# Shaping a minibinder against a bacterial DUF86 protein

A tyrosine sits on a loop at one end of this binding site, offering a broad aromatic ring to pack against. The target is a bacterial DUF86 domain-containing protein, and the binder is a helical miniprotein of 76 residues.

Target sequence: MVFREESVIERLKKLEEVLAKLGERARITLEEYQRDTDARWIIERGLELGSSAILDIGNHVLAGAFQISVEEYEQILERLREKGVISPDLHSELRGLGGFRNILVHGYLTLNPDLVYEHYRRALRSFPRFIAEIERWLAQRGT

Starting binder: MERKLTKEEQKEVLKEKDHQDAVFYLVDLADKKGFSFDRTMELINELLNKIKDKKGLSYDELKKIVREVIEKALKQ

A model of the two together, with the target as the first chain:
């Protein structure tokens, strides 16, 4: 199978757009988050879209560059680390992303705003790192 | 069946990052195994009850507990 860098770049562009929207509210406090239903909807949607994009990029890389297919979201992230696509530190920051995405989609834990806010703060750090580390990995393949 | 933790009890258990990640791992597995929403909520509560008074467990130890919860549920 021929790996198509352009497909990853298109997905990274979508993730960058989501991150830009998430960043617009980066100054929001927990108290403001708890009170502002509109902000919660936007942030939760952005987290869902961003986490889905990360997992999709990971699957695409594993399938196209390594001929690996896995069922569990945790395995996507683990295999990316094992193959050196993402660093151990970034892997640690992204642990549980798939399950968290499913909590957002399905409403497990009756969405605790404090937990979602914590993961929003983590995402503001980890999503840009994911983009940077994927871009670094792509550049290394081109040499 | 484990008693249902209050929201305050859940918040206390979920202060630990590794505990959050373990719950998320359980949700990932439950989705892949086809558990219903209600059943997944019960399994989350079971996990939280098992770990609520524990500190210092490694993430590998927590993952073992998650897998035990899921494996037990698959036999039912």
């Amino acid at each position: 199978m021929v790996f198509r860098e352009e497909s990853v770049i298109e997905r990274l562009k979508k993730l960058e757009e989501v991150l830009a929207k998430l960043g617009e509210r980066a100054r929001i406090t927990l108290e403001e988050y708890q009170r502002d239903t509109d902000a919660r909807w936007i942030i939760e949607r952005g987290l869902e879209l961003g986490s889905s994009a990360i997992l999709d990029i990971g699957n695409h890389v594993l399938a196209g560059a390594f001929q690996i297919s896995v069922e569990e979201y945790e395995q996507i992230l683990e295999r990316l680390r094992e193959k050196g696509v993402i660093s151990p530190d970034l892997h640690s920051e992204l642990r549980g992303l798939g399950g968290f995405r499913n909590i957002l989609v399905h409403g497990y834990l009756t969405l605790n705003p404090d937990l979602v806010y914590e993961h929003y703060r983590r995402a503001l750090r980890s999503f840009p790192r994911f983009i940077a580390e994927i871009e670094r990995w792509l550049a290394q393949r081109g040499t | 069946m484990e008693r249902k933790l209050t929201k305050e009890e859940q918040k206390e258990v979920l202060k630990e990052k590794d505990h959050q990640d373990a719950v998320f791992y359980l949700v990932d597995l439950a989705d892949k195994k086809g558990f219903s929403f209600d059943r997944t909520m019960e399994l989350i509560n079971e996990l939280l009850n098992k770990i609520k008074d524990k500190k210092g467990l490694s993430y590998d130890e927590l993952k073992k507990i998650v897998r035990e919860v899921i494996e037990k549920a698959l036999k039912q």

Every structure and binding outcome here comes from computation, not experiment.

That tyrosine is the target's Y108, and the binder's third helix rests against it. The binder's second helix runs past target R95, G96 and G99 toward the acidic E71, E72 and E74. Each round changes the current lead, initially the starting binder. Residues named below 70 belong to the binder, and those above 70 to the target.

## Round 1: D18->E, Y59->K

Is this variant better, worse or tied?

Result: Far worse in predicted binding.

In the lead, D18 forms a salt bridge with target R95, and Y59, on the fourth helix, packs against the same arginine. The variant has no reliable pose, so its contacts are unknown. Losing the ring beside R95 may matter, but either change could be responsible.

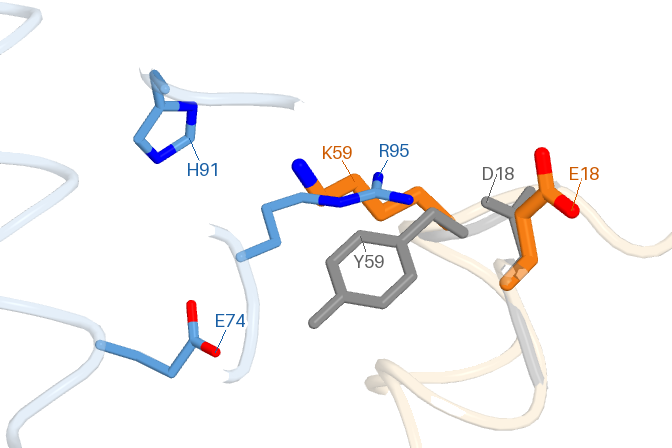
Y59->K and D18->E overlaid on the lead's pose near target E74, H91 and R95, with old side chains gray, new ones orange and target residues blue. Here and below, any dashes link polar atoms that lie close in one sampled model; the text follows the consensus of the predictions, so the two can differ.

## Round 2: K11->E, V23->I, Y59->H

If the current lead acquires these changes, which way does predicted binding move?

Result: Steeply downward.

K11, on the first helix, pairs with target D114, which a glutamate would probably repel. V23 only grazes target L109, and Y59 again loses its tyrosine ring. The model cannot place this variant with confidence, leaving the cause open.

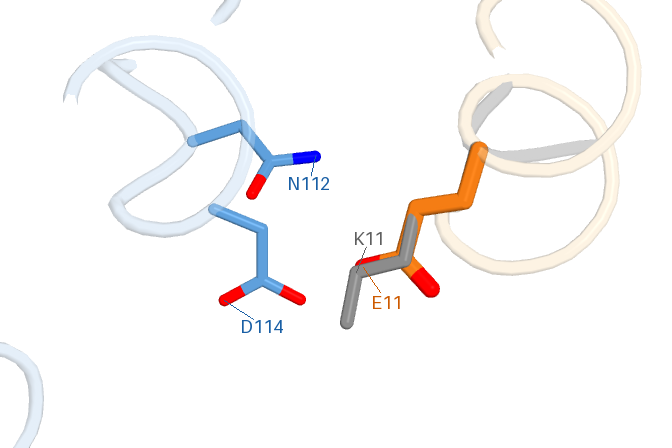
K11->E overlaid on the lead's pose beside target N112 and D114.

## Round 3: D18->E, D28->N, M41->W

Assume these are introduced. Is binding predicted to drop?

Result: Yes, by a large margin.

E18 keeps the bridge to R95. D28 packs on target E72 and Y73 and hydrogen-bonds to the backbone of Y73 and E74; N28 abandons all this for a bond to N102. W41 leaves Y108 for T110 and L111. A carboxylate is well suited to accepting backbone hydrogen bonds, so losing that anchor is a plausible cost.

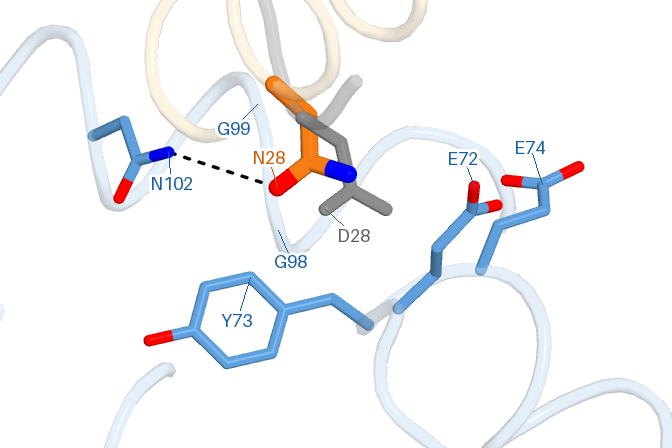
D28->N among target E72, Y73, E74 and N102.

## Round 4: Q20->I, D31->R

Do these changes impair predicted binding?

Result: Yes, severely.

Q20 packs on target L115 and hydrogen-bonds to E118 and H119, bonds an isoleucine side chain cannot make. D31 bonds to target N102, and arginine brings extra length and the opposite charge. No dependable pose emerges to show which matters more.

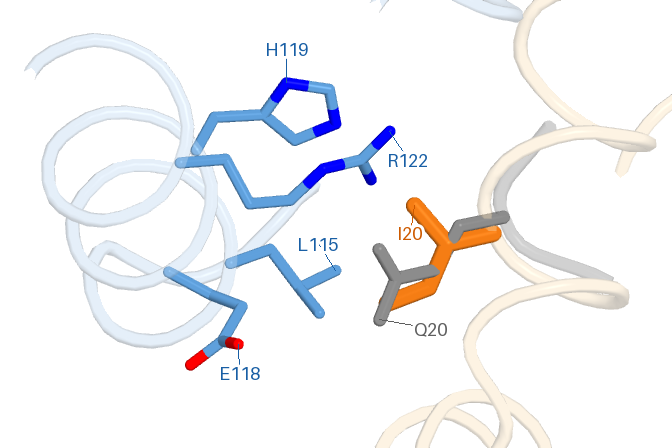
Q20->I near target L115, E118, H119 and R122.

## Round 5: Q20->E, F24->Y

Is this variant expected to bind less well than the current lead?

Result: Yes, less well.

F24 lies over target G96 and G99, whose lack of side chains leaves room for a ring, and touches F100, I103, L115 and H119. Y24 keeps all but L115 and adds a hydrogen bond to H119. E20 loses the bond to E118, perhaps because two acids make poor partners. The K11–D114 and D21–R122 salt bridges also disappear, though binder K63 gains one with E74.

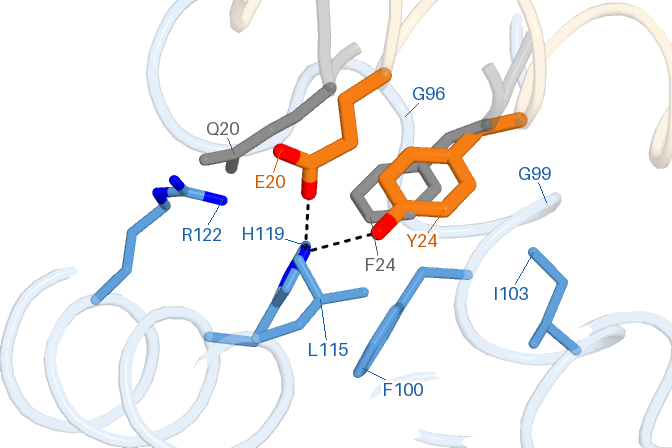
F24->Y and Q20->E near target G96, G99, I103 and H119.

## Round 6: D21->G, V23->M, Y59->L

What is your verdict: a help, a hindrance or neither?

Result: A major hindrance to predicted binding.

D21 packs on target R95 and bridges to both R95 and R122. Glycine removes that side chain and may loosen the helix, while L59 takes away the neighboring ring. Without a trustworthy pose, their effects cannot be separated from that of M23.

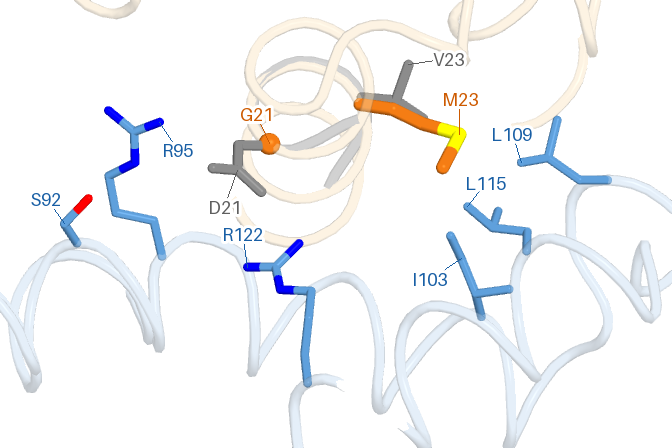
D21->G and V23->M overlaid on the lead's pose near target R95, I103, L109 and R122.

## Round 7: D18->E, D28->E

Would you tag this pair better, worse or a tie?

Result: Worse, by prediction.

Both acids grow by one carbon. E18 loses steady contact with the target. E28 keeps the backbone bond to Y73 but loses the one to E74, and sits near that residue's negative charge. Aspartate's shorter reach seems to fit better at one or both positions.

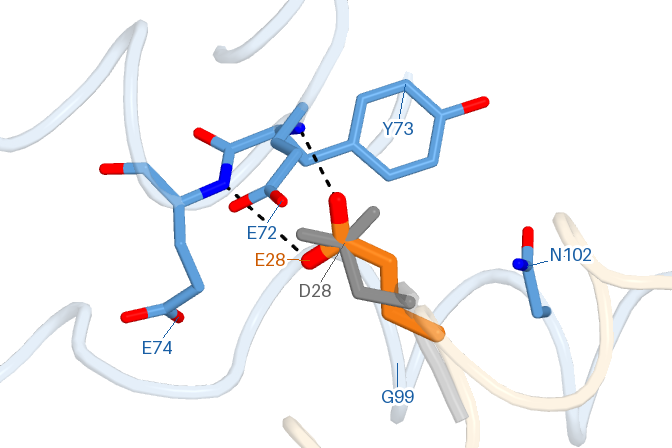
D28->E beside target E72, Y73 and E74.

## Round 8: D21->N, D31->N

With these in the current lead, where would predicted binding go?

Result: A long way down.

Each change swaps an acid for its neutral amide. N21 still packs on R95 but loses both salt bridges, and N31 bonds to Y108 instead of N102. V27 also loses contact with target G99, and D28 with E72. The second helix may sit less snugly, though neither change is tested alone.

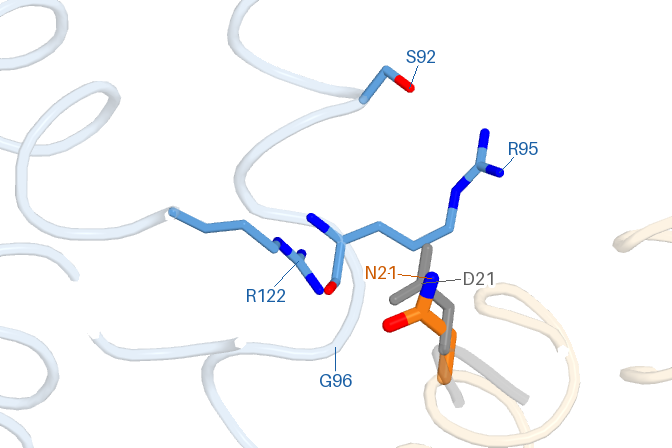
D21->N near target R95, G96 and R122.

## Round 9: D18->E, Q20->R, V27->P

Suppose all three are made. Should we expect binding to fall?

Result: Yes, it is predicted to fall.

E18 scarcely reaches R95. R20 gains a salt bridge to target E118 but loses H119 and approaches the positive R122. P27 keeps valine's contacts with G99 and I103 but not Y108. Proline may also distort the helix, which would fit F24 losing G99 and L115.

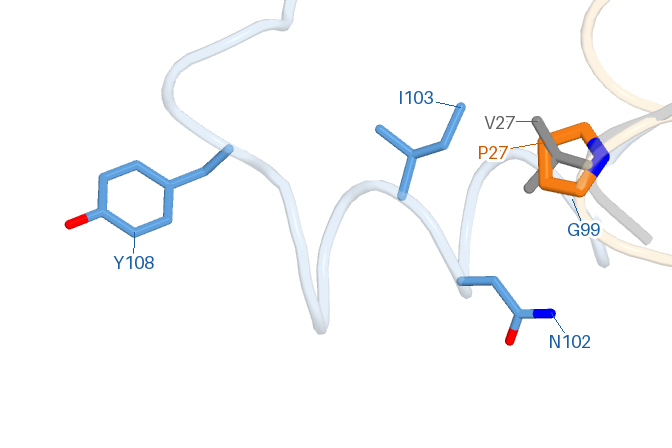
V27->P near target G99, I103 and Y108.

## Round 10: F37->I, M41->E

Is predicted binding impaired by this pair?

Result: No, it is enhanced, and this variant becomes the current lead.

Both positions lie on the third helix. I37 keeps phenylalanine's packing on target H106 and Y108, dropping only G107. Where M41 simply packs on Y108, E41 also touches L109 and hydrogen-bonds to T110 and to the backbone of L109 and T110. Loops often leave backbone groups free for a carboxylate, which plausibly explains the gain, though I37 may contribute.

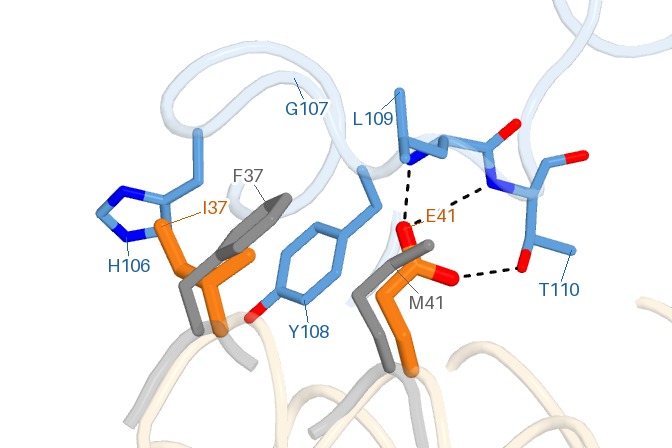
M41->E and F37->I along target H106, Y108, L109 and T110.

## Round 11: K17->E, V23->M

Does this variant bind less well than the current lead in the model?

Result: No, it is predicted to bind better, and both changes carry forward.

K17 bonds to the backbone of target S92 but holds a positive charge near R95 and R122. E17 gives up that bond and forms a salt bridge with R122. M23 brushes I103, T110 and L115, where valine has no steady contact. Turning repulsion into attraction looks like the likelier contributor.

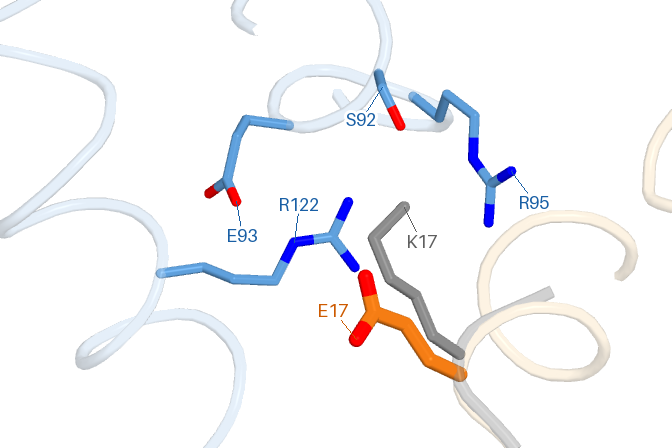
K17->E near target S92, R95 and R122.

## Round 12: D21->E, F24->W

Would you call these a help, a hindrance or neither?

Result: A large hindrance to predicted binding.

E21 retains both arginine bridges. W24 keeps the ring's contacts except L115 and adds a bond to H119, while D28 loses its packing on E72. These contacts do little to explain the drop, although tryptophan may be too bulky for the space over the glycines.

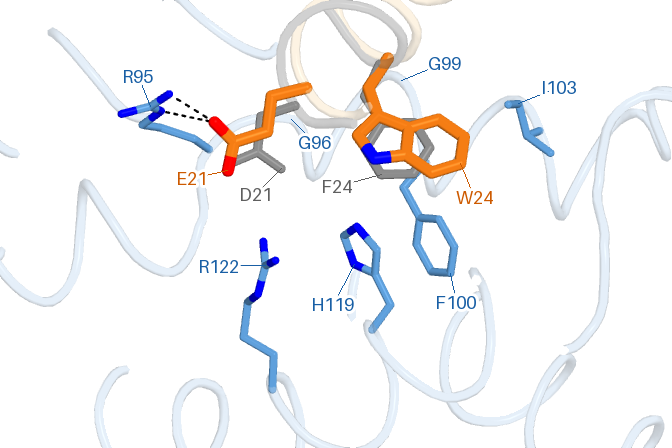
F24->W and D21->E near target R95, G96, G99, H119 and R122.

## Round 13: D21->N, K32->Y

Better, worse or a tie?

Result: A predicted tie, so the current lead stays.

N21 trades its salt bridges for a hydrogen bond to R122 and still packs on R95. Y32 keeps lysine's contacts with target E71 and E72 but loses Y73, while binder Y25 gains a bond to E72. Position 21 apparently need not be charged in this setting, perhaps because E17 now pairs with R122.

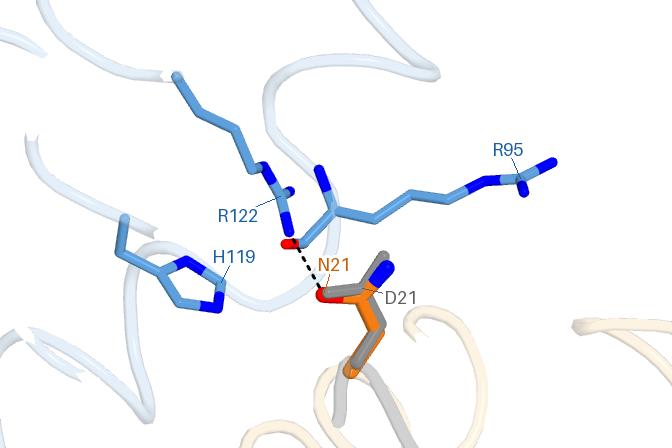
D21->N near target R95, H119 and R122.

## Round 14: D21->F, F24->Y, D38->E

If the current lead takes these on, which way does predicted binding move?

Result: Upward, and all three carry forward.

F21 replaces the salt bridges with packing on target E74, R95 and G96; an aromatic ring can lie comfortably along an arginine. Y24 again exchanges L115 for a hydrogen bond to H119. Position 38 has no steady target contact before or after. Q20 gains a bond to R122, and Y25 one to E72. Since Y24 also appears in the losing round 5, its value may depend on its neighbors, and the credit belongs to the combination.

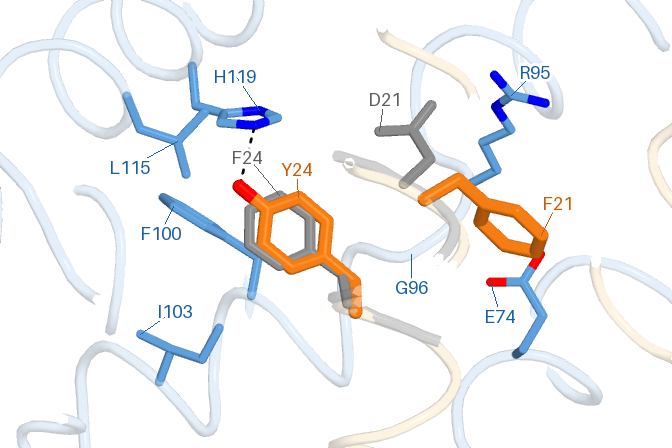
F24->Y and D21->F near target E74, R95, G96 and H119.

## Round 15: Y24->W, V27->W

Assume both are introduced. Is binding predicted to drop?

Result: Yes, sharply.

W24 touches the same target residues as tyrosine, while W27 keeps G99 and I103 but loses Y108. Q20 loses its bonds to H119 and R122. Two large rings a turn apart may prop the helix away from the target.

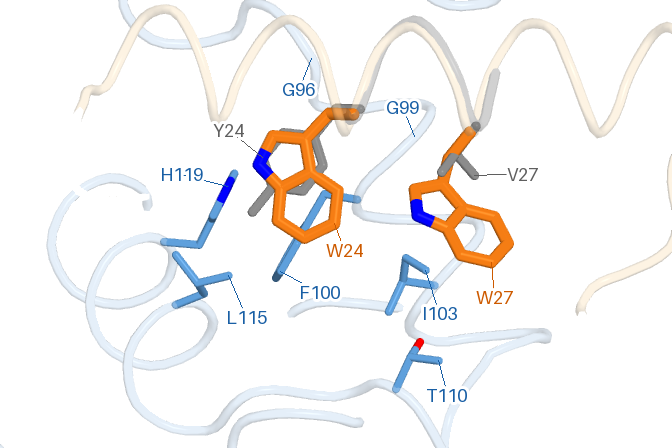
Y24->W and V27->W near target G96, G99, I103 and H119.

## Round 16: Y24->K, L29->A, Y59->M

Do these changes harm predicted binding?

Result: Yes, greatly.

K24 removes the ring over the glycines, and A29 shortens a side chain that packs on target E72. In this lead, Y59 packs on R95 and hydrogen-bonds to target E74, E78 and H91, a network methionine is unlikely to reproduce. The variant yields no credible pose, and any of these losses could contribute.

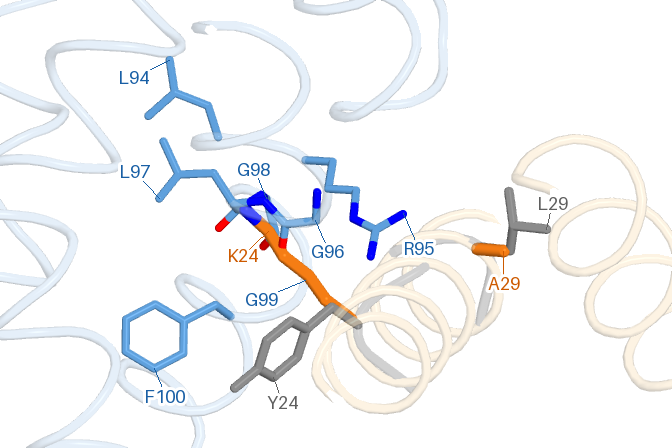
Y24->K and L29->A overlaid on the lead's pose near target R95, G96, G99 and F100.

## The resulting design

The round 14 design is the best overall, with a confidently modelled interface and far better predicted binding than the start. It carries K17->E, D21->F, V23->M, F24->Y, F37->I, D38->E and M41->E.

Final binder: MERKLTKEEQKEVLKEEDHQFAMYYLVDLADKKGFSIERTEELINELLNKIKDKKGLSYDELKKIVREVIEKALKQ

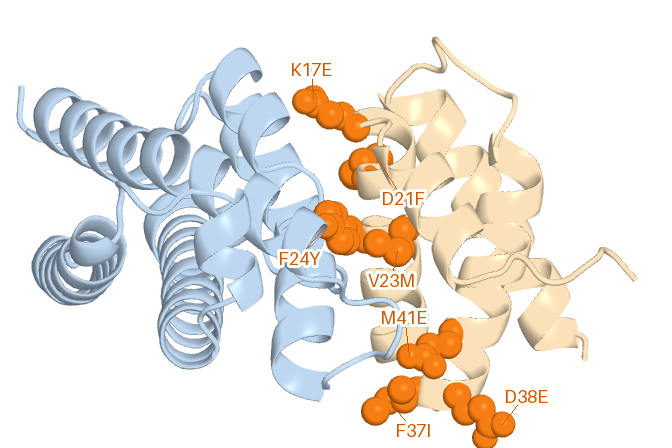
The final complex, with the target pale blue, the binder pale orange and side chains that differ from the start as orange spheres.

## What this target wants

The predictions favor a second helix that lays phenylalanine or tyrosine at position 24 over target G96 and G99, with compact V27 beside it. Around target R95 and R122, they favor acids at 17 and 18, and accept an aromatic ring at 21. Q20 supplies neutral hydrogen bonds to E118 and H119, while short, acidic D28 grips the backbone of Y73 and E74.

On the third helix, they favor hydrophobic I37 against Y108, together with E41 reaching the loop's backbone. On the fourth, they favor keeping Y59: every variant replacing it lacks a reliable pose.

The predictions argue against tryptophan at 24, proline or tryptophan at 27, lengthening D18, and replacing Q20, D28 or D31. Every round combines changes, so these preferences are inferences from the pattern rather than isolated effects.